# Editing an antibody against PurS

The target is the cyanobacterial phosphoribosylformylglycinamidine synthase subunit PurS.

Target sequence: MSQKFNSRVYVTLRPSVLDTAGTAVESGLHQLGYQGVENVRIGKYIELSITAANKEEADQQLHAMCDQLLANPVIENYCFELIPVEE

Starting antibody Fv: VH: QVQLVQSGAEVKKPGASVKVSCKASGYTSTKSLISWVRQAPGQGIEWMGWIDTDGTLANYAQKVQGRVTMTTDRSTSTAYMDLRSLRSDDTAVYYCARDEPEKTSSSSSRIGMGVWGQGTTVTVSS VL: DVVMTQSPLSLPVTLGQPASISCRSSQSLVDFFGNILLNWFQQRPGQSPRRLIYKVSNRSSGVPDRFSGSGSGTDFTLKISRVEAEDVGFYYCMQEMYEPLTFGGGTKVEIK

The two are predicted to dock like this:
């Protein structure tokens, strides 16, 4: 018997890694007059569905997908949510 | 459990170059950062930079920028740190260190310098 | 660059007694999610450093529970509840919030 899960995956750069996209956005906001904005960081938000035997298997598959593709394991951290889908 | 084994001690003259190797063994299939630091005799620890295990991303400390190149060889699971134009104040023990993941049931983050090599003494003298 | 200042520089201790090492950063080490990116390392005589504590208070695998870390924002402490002979060596804090990664100057722990 298998179960379907919806997942939200959040991928962020490690704090120490320079975020050039974030820096560019921060500069743009300063030009628009938002001078109190600092430390802008850009990440990825990924939605997907997965079918697995149980939540533990879905968790393991999500870790594998993040490690292999969804995140760069060298410079990014990730977390995710698993939400069972009812009939 | 990953182990890092570094190349042996080196004695160099000013102006020369040194290339220190750092070979990973054990379960090394995961991508990571290899950081390089150095410790001069009787001194603290200075960060030199890092390279990813695939060799595609690197960042160097500004103090050694232009004199250092970090590389990897995936086929041998070995990272290298090449320091050029050596000076007497480059005399130090050089260490490699690998990040390790901290995984929870729904997250992963990298924690720096969890596994260290044994060190490579580099002596620069005239 | 973030300056990491340790005190004391030298810490003579009596076996079985507690020891405490302070570390101060020139900038907050708290990330957006509230993690505090401060680590502690031990370097025994003649050995490479080993990580004792990460994220202020988490012990690395294999580290005895007599080691504990605490702190906030810019002020951090490593405590050894009962010093043993094997605890002799240098202790370093390191921040992981900003590149370049920077270490404290070290604290030498020795048995008096």

All structures and outcomes here are computed predictions, not measurements.

## 1. H:S105N

Does H:S105N improve complementarity with the target? No, predicted binding is essentially unchanged.

H: and L: mark the antibody's heavy and light chains, each numbered sequentially; unprefixed residues belong to the target. H:Ser105, in CDR-H3, grazes Asp59, His63 and Phe80. Asparagine grazes only Asp59, to which H:Ser106 gains a hydrogen bond. The starting design remains the baseline, the best design so far.

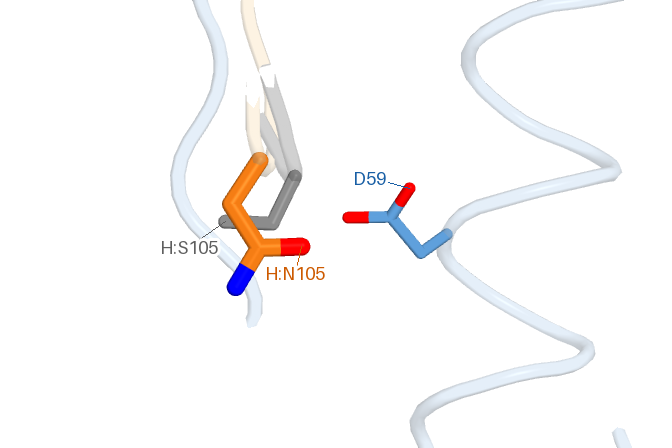
H:S105N near Asp59, with the old side chain gray, the new one orange and target residues blue. These views use one predicted model apiece and draw its polar contacts as dashes; some don't hold up in repeat predictions, and the text doesn't count them.

## 2. L:F33T

What's the binding verdict on L:F33T? Indifferent: no real change is predicted.

L:Phe33, in CDR-L1, only brushes Thr12, and the smaller threonine makes no lasting contact. The ring apparently contributes little, and the baseline stands.

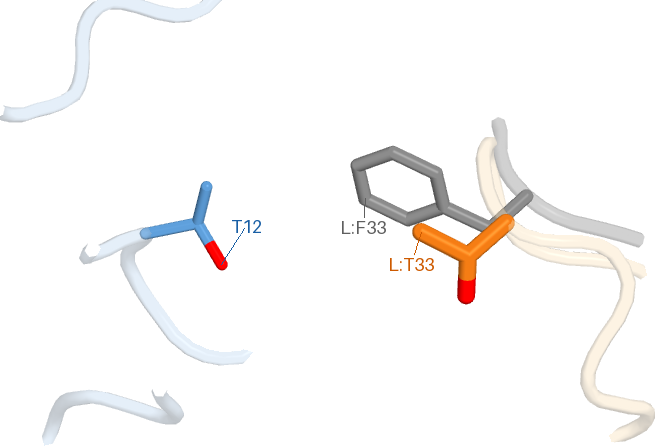
L:F33T near Thr12.

## 3. H:K103R, H:S108Y and H:R110Y

Is the mutant combining H:K103R, H:S108Y and H:R110Y predicted to strengthen or weaken binding? To weaken it, so it is discarded.

In the baseline's CDR-H3, H:Lys103 forms a salt bridge with Asp67, H:Ser108 pairs backbones with Tyr78, and H:Arg110 lies against Arg14 while hydrogen-bonding to Pro73 and Asn77. The mutant cannot be placed reliably on the target. Two tyrosine rings may crowd the loop, but no single edit can be blamed.

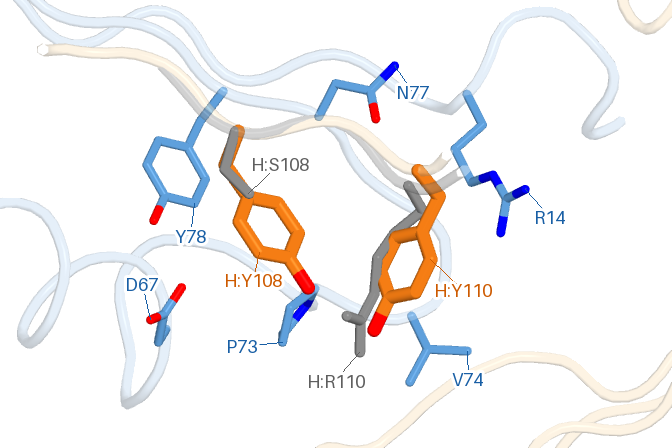
H:R110Y and H:S108Y with Arg14, Asp67, Pro73, Val74, Asn77 and Tyr78.

## 4. H:S105R

Does H:S105R improve the fit to the target? Yes, predicted binding improves, and this mutant becomes the baseline.

Serine's glancing contacts give way to a hydrogen bond from the arginine's backbone to His63. Positive charge plausibly also suits the nearby Asp59, on the same target helix, although this model shows no salt bridge between them.

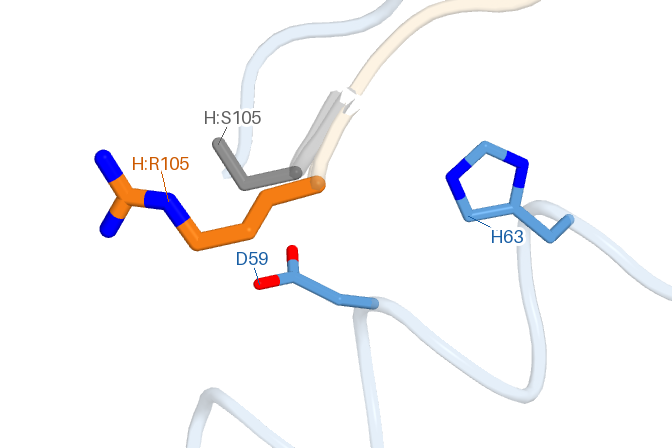
H:S105R beside Asp59 and His63.

## 5. H:D99E

How does H:D99E fare? Very unfavorably: predicted binding is much weaker, so aspartate stays.

Both acids form a salt bridge from CDR-H3 to Arg14, so the contacts do not explain the drop. Glutamate's extra methylene may force an awkward geometry. Conserving a charge does not guarantee conserving the fit.

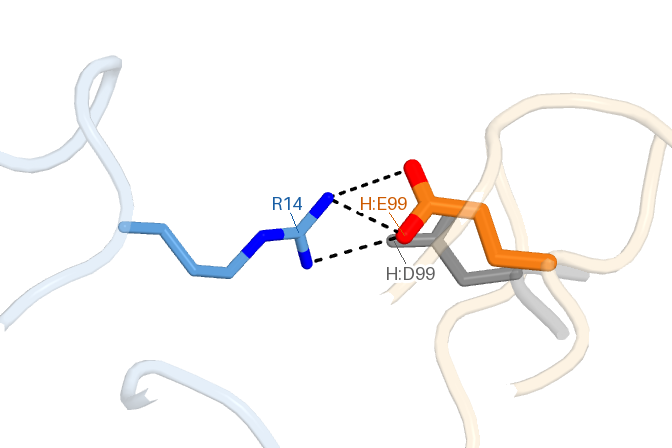
H:D99E with Arg14.

## 6. H:D52W

Is H:D52W expected to strengthen or weaken binding? To weaken it greatly, and the edit is dropped.

H:Asp52, in CDR-H2, rests against Val74. Tryptophan might seem a natural partner for a hydrophobic residue, but the mutant has no dependable bound arrangement. There is probably too little room for the ring.

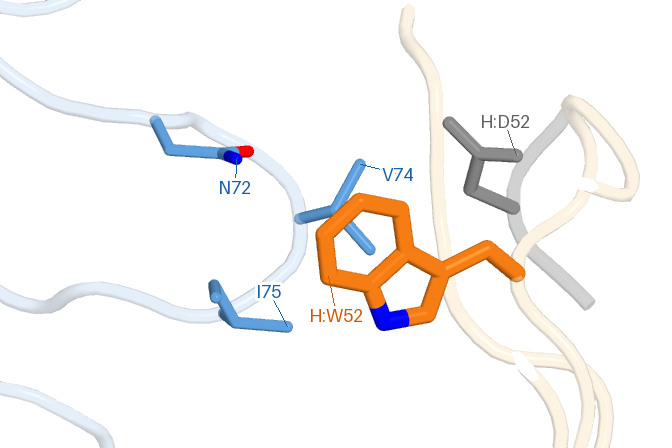
H:D52W near Asn72, Val74 and Ile75.

## 7. H:R105E

Does H:R105E make the interface more complementary? No, predicted binding worsens, so arginine stays.

The backbone hydrogen bond to His63 disappears, and glutamate brings negative charge close to Asp59. H:Ser106 gains hydrogen bonds to Asp59, but these seemingly cannot offset the lost bond and likely repulsion.

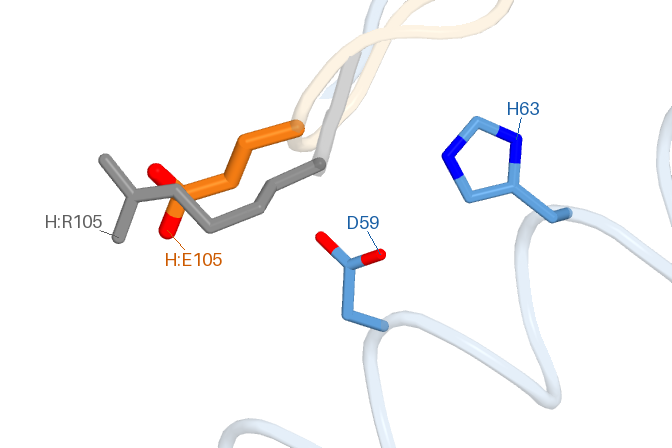
H:R105E beside Asp59 and His63.

## 8. H:T104D

What's the verdict on H:T104D? Unfavorable: weaker binding is predicted, and threonine is retained.

Both residues hydrogen-bond to His63 through their backbone, leaving no contact change to explain the result. Branched threonine may help shape CDR-H3, or an acid may be unwelcome near the helix bearing Asp59 and Asp67.

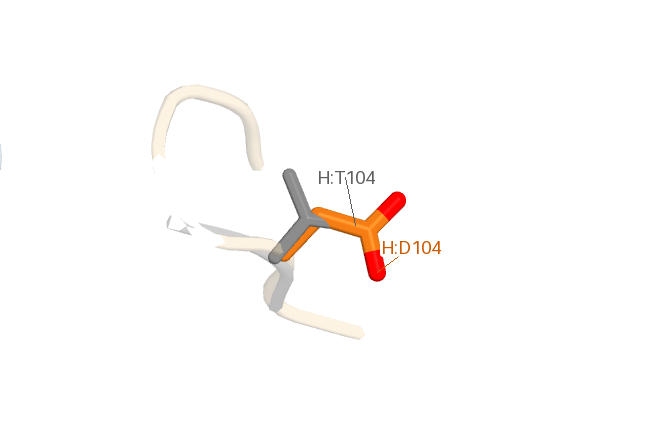
H:T104D, with no target residue close enough to be drawn.

## 9. H:R110E

Is H:R110E predicted to strengthen or weaken binding? Neither; it stays about the same, as does the baseline.

Glutamate removes the pairing of like charges with Arg14 and keeps the backbone hydrogen bond to Asn77. It packs against Arg14 and Pro73, but loses arginine's hydrogen bond to the Pro73 backbone. Gain and loss may cancel.

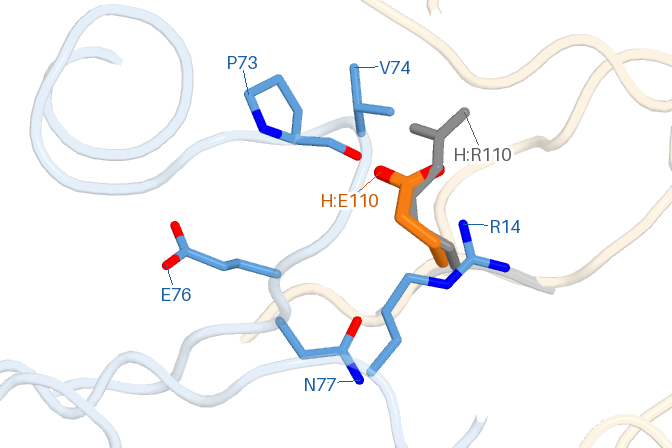
H:R110E among Arg14, Pro73, Val74, Glu76 and Asn77.

## 10. H:S109G

Does H:S109G improve complementarity? No, modelled binding worsens, so serine stays.

H:Ser109 sits against Asn77, which glycine scarcely reaches. Glycine also adds flexibility, which could loosen the stretch of CDR-H3 that pairs with the target's strand.

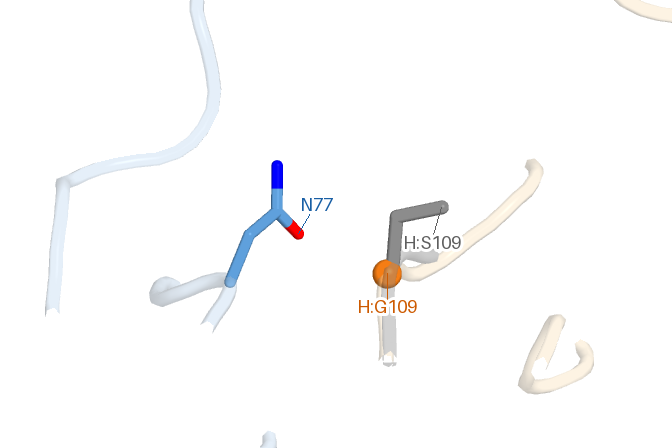
H:S109G beside Asn77.

## 11. H:S32G

Where does H:S32G leave predicted binding? About where it was, and the baseline holds.

In CDR-H1, serine and glycine alike only skim Val74, so there is probably little to lose. Elsewhere, H:Arg105 comes close to the similarly charged Lys55, without evident cost.

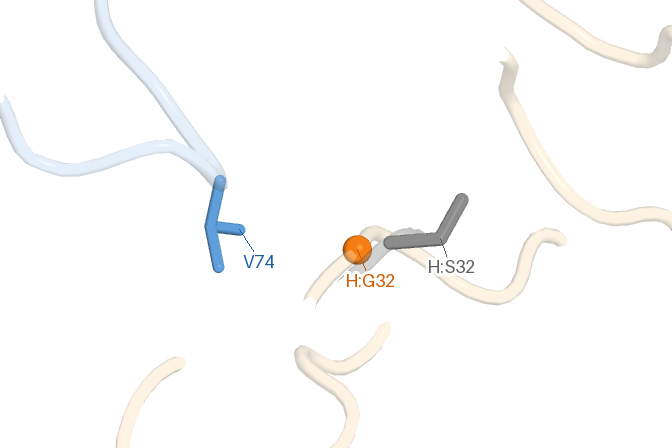
H:S32G near Val74.

## 12. H:K31R

Should H:K31R strengthen or weaken binding? Neither, by prediction, so it is not adopted.

H:Lys31, in CDR-H1, packs against Pro73, and arginine reaches Val74 as well. The charge is conserved, and the extra contact appears to add little.

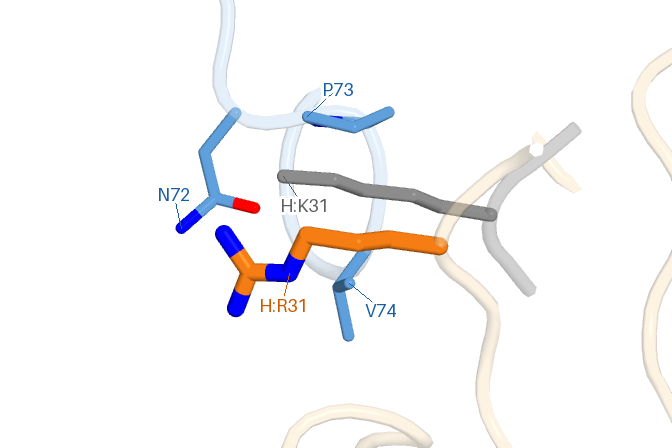
H:K31R with Asn72, Pro73 and Val74.

## 13. H:R105Y

Does H:R105Y suit the target better? No, predicted binding falls sharply, and arginine remains.

Tyrosine lies against Asp59, but the backbone hydrogen bond to His63 is gone. Serine and asparagine also lack positive charge yet are tolerated, so the rigid, bulky ring probably adds a penalty of its own.

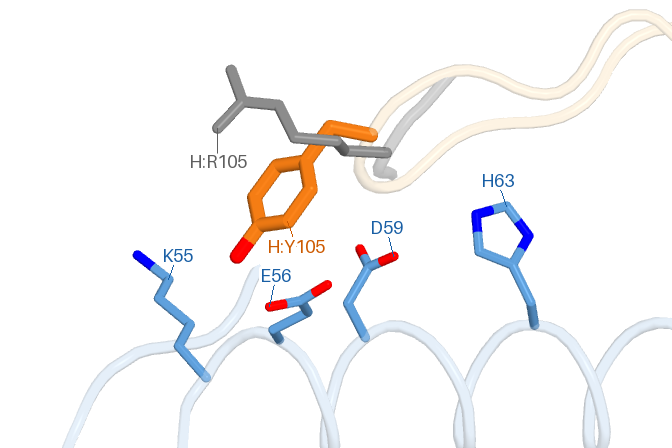
H:R105Y with Lys55, Glu56, Asp59 and His63.

## 14. L:D31E

What's the binding verdict on L:D31E? Indifferent: little change is expected, and the baseline is kept.

Either acid packs from CDR-L1 against Pro15, while L:Phe33 loses its contact with Thr12. Unlike H:Asp99, this aspartate has no salt bridge to the target, which may explain why it tolerates lengthening.

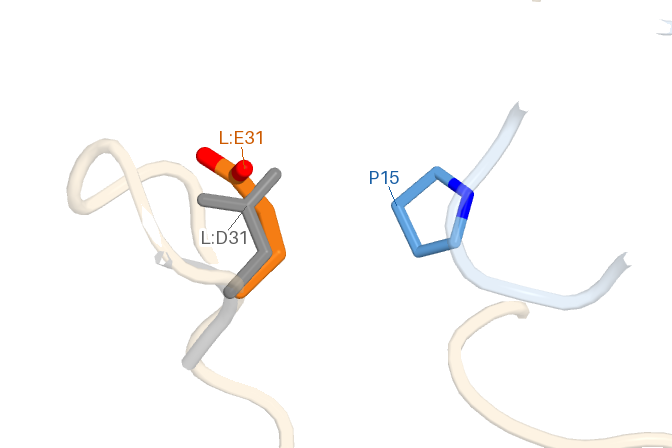
L:D31E beside Pro15.

## 15. H:S108K, H:R110H and L:M97W

Is the mutant with H:S108K, H:R110H and L:M97W predicted to strengthen or weaken binding? To strengthen it, and all three edits enter the baseline.

H:Lys108 keeps serine's packing and backbone pairing with Tyr78 and adds a salt bridge to Asp67. H:His110, mostly neutral, relieves the like-charge pairing with Arg14, keeps the bonds to Pro73 and Asn77, and adds Val74 packing and hydrogen bonds to Asn77 and the Glu76 backbone. In CDR-L3, L:Trp97 covers Pro15 as methionine did.

Elsewhere, H:Leu33 meets Arg14 and H:Trp50 meets Val17, while H:Lys31, H:Asp52 and L:Glu99 lose packing on Pro73, Val74 and Ser16, respectively. The credit cannot be divided among the edits.

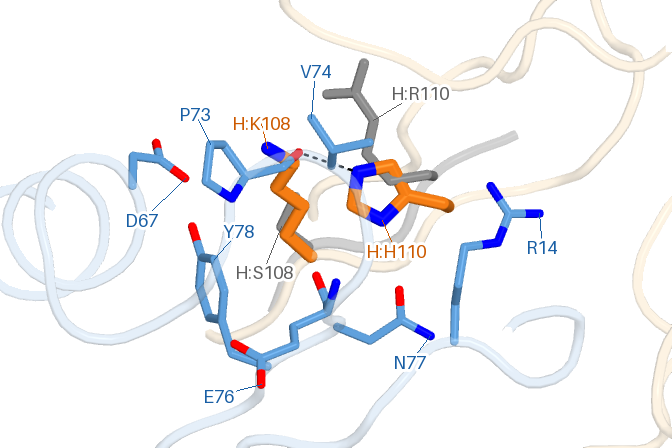
H:R110H and H:S108K with Arg14, Asp67, Pro73, Val74, Glu76, Asn77 and Tyr78.

## 16. H:R105E

Does H:R105E improve complementarity on this baseline? No, predicted binding worsens again, so arginine stays.

H:Arg105 now packs against Asp59 and forms a salt bridge with it, besides its backbone bond to His63. Glutamate gives these up and sets acid beside acid, supporting the inference that charge matters here.

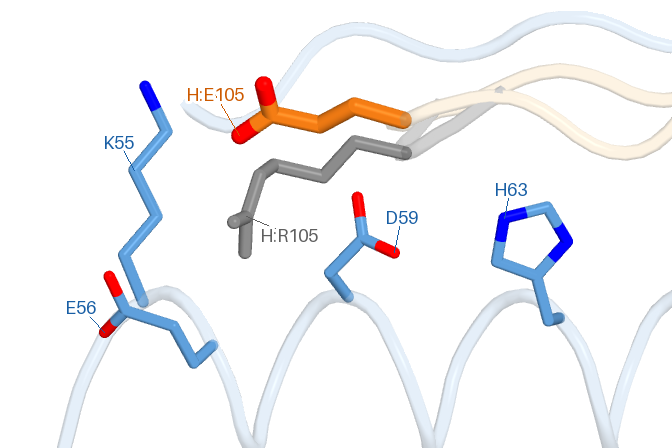
H:R105E with Lys55, Glu56, Asp59 and His63.

## 17. H:L57F

How does H:L57F fare? Favorably: stronger binding is predicted, and the edit is kept.

H:Leu57, in CDR-H2, packs against Ile75, whereas phenylalanine spans both Ile75 and Val17, plausibly burying more hydrophobic surface. H:Trp50 gains contacts with Arg14 and Ser16, and H:Leu33 trades Arg14 for Ile75.

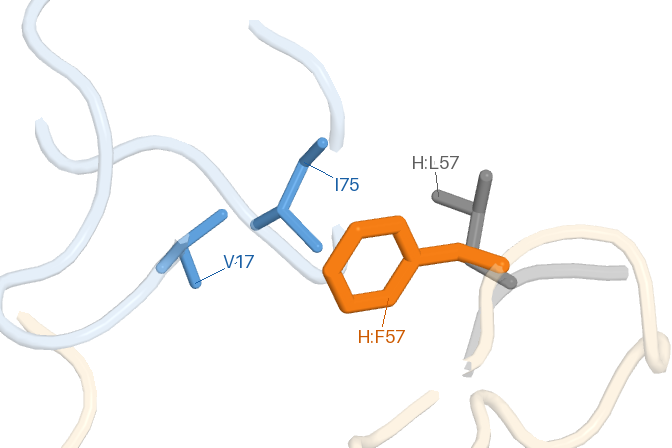
H:L57F with Val17 and Ile75.

## The resulting design

The best design carries H:L57F, H:S105R, H:S108K, H:R110H and L:M97W. Its interface is modelled with confidence, and its predicted binding is far better than the starting antibody's.

Final sequence: VH: QVQLVQSGAEVKKPGASVKVSCKASGYTSTKSLISWVRQAPGQGIEWMGWIDTDGTFANYAQKVQGRVTMTTDRSTSTAYMDLRSLRSDDTAVYYCARDEPEKTRSSKSHIGMGVWGQGTTVTVSS VL: DVVMTQSPLSLPVTLGQPASISCRSSQSLVDFFGNILLNWFQQRPGQSPRRLIYKVSNRSSGVPDRFSGSGSGTDFTLKISRVEAEDVGFYYCMQEWYEPLTFGGGTKVEIK

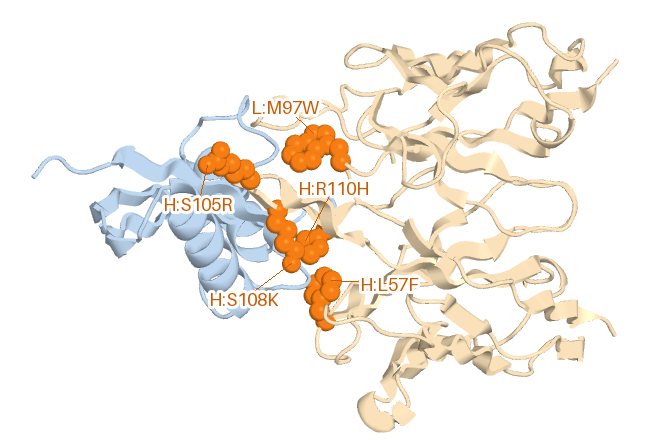
The final complex, with the target pale blue, the binder pale orange and changed side chains as orange spheres.

## What PurS wants from a binder

The predictions favor a CDR-H3 that follows the Asn77–Phe80 strand, pairing backbones through H:Ser106 and H:Lys108, with serine rather than glycine at H:109. Facing the helix with Asp59 and Asp67, they favor positive side chains, most clearly H:Arg105, alongside H:Lys103 and H:Lys108.

Arg14 is met by H:Asp99, where the short acid is preferred, and by L:Glu96. Hydrophobic Val17 and Ile75 suit phenylalanine at H:57. H:His110 beside Arg14 and L:Trp97 over Pro15 fit the best model, though their support comes only from a combined mutant.

The predictions argue against acids at H:104 and H:105, glutamate at H:99, tryptophan at H:52 and tyrosine at H:105. The edits tried at H:31, H:32, L:31 and L:33 make little difference.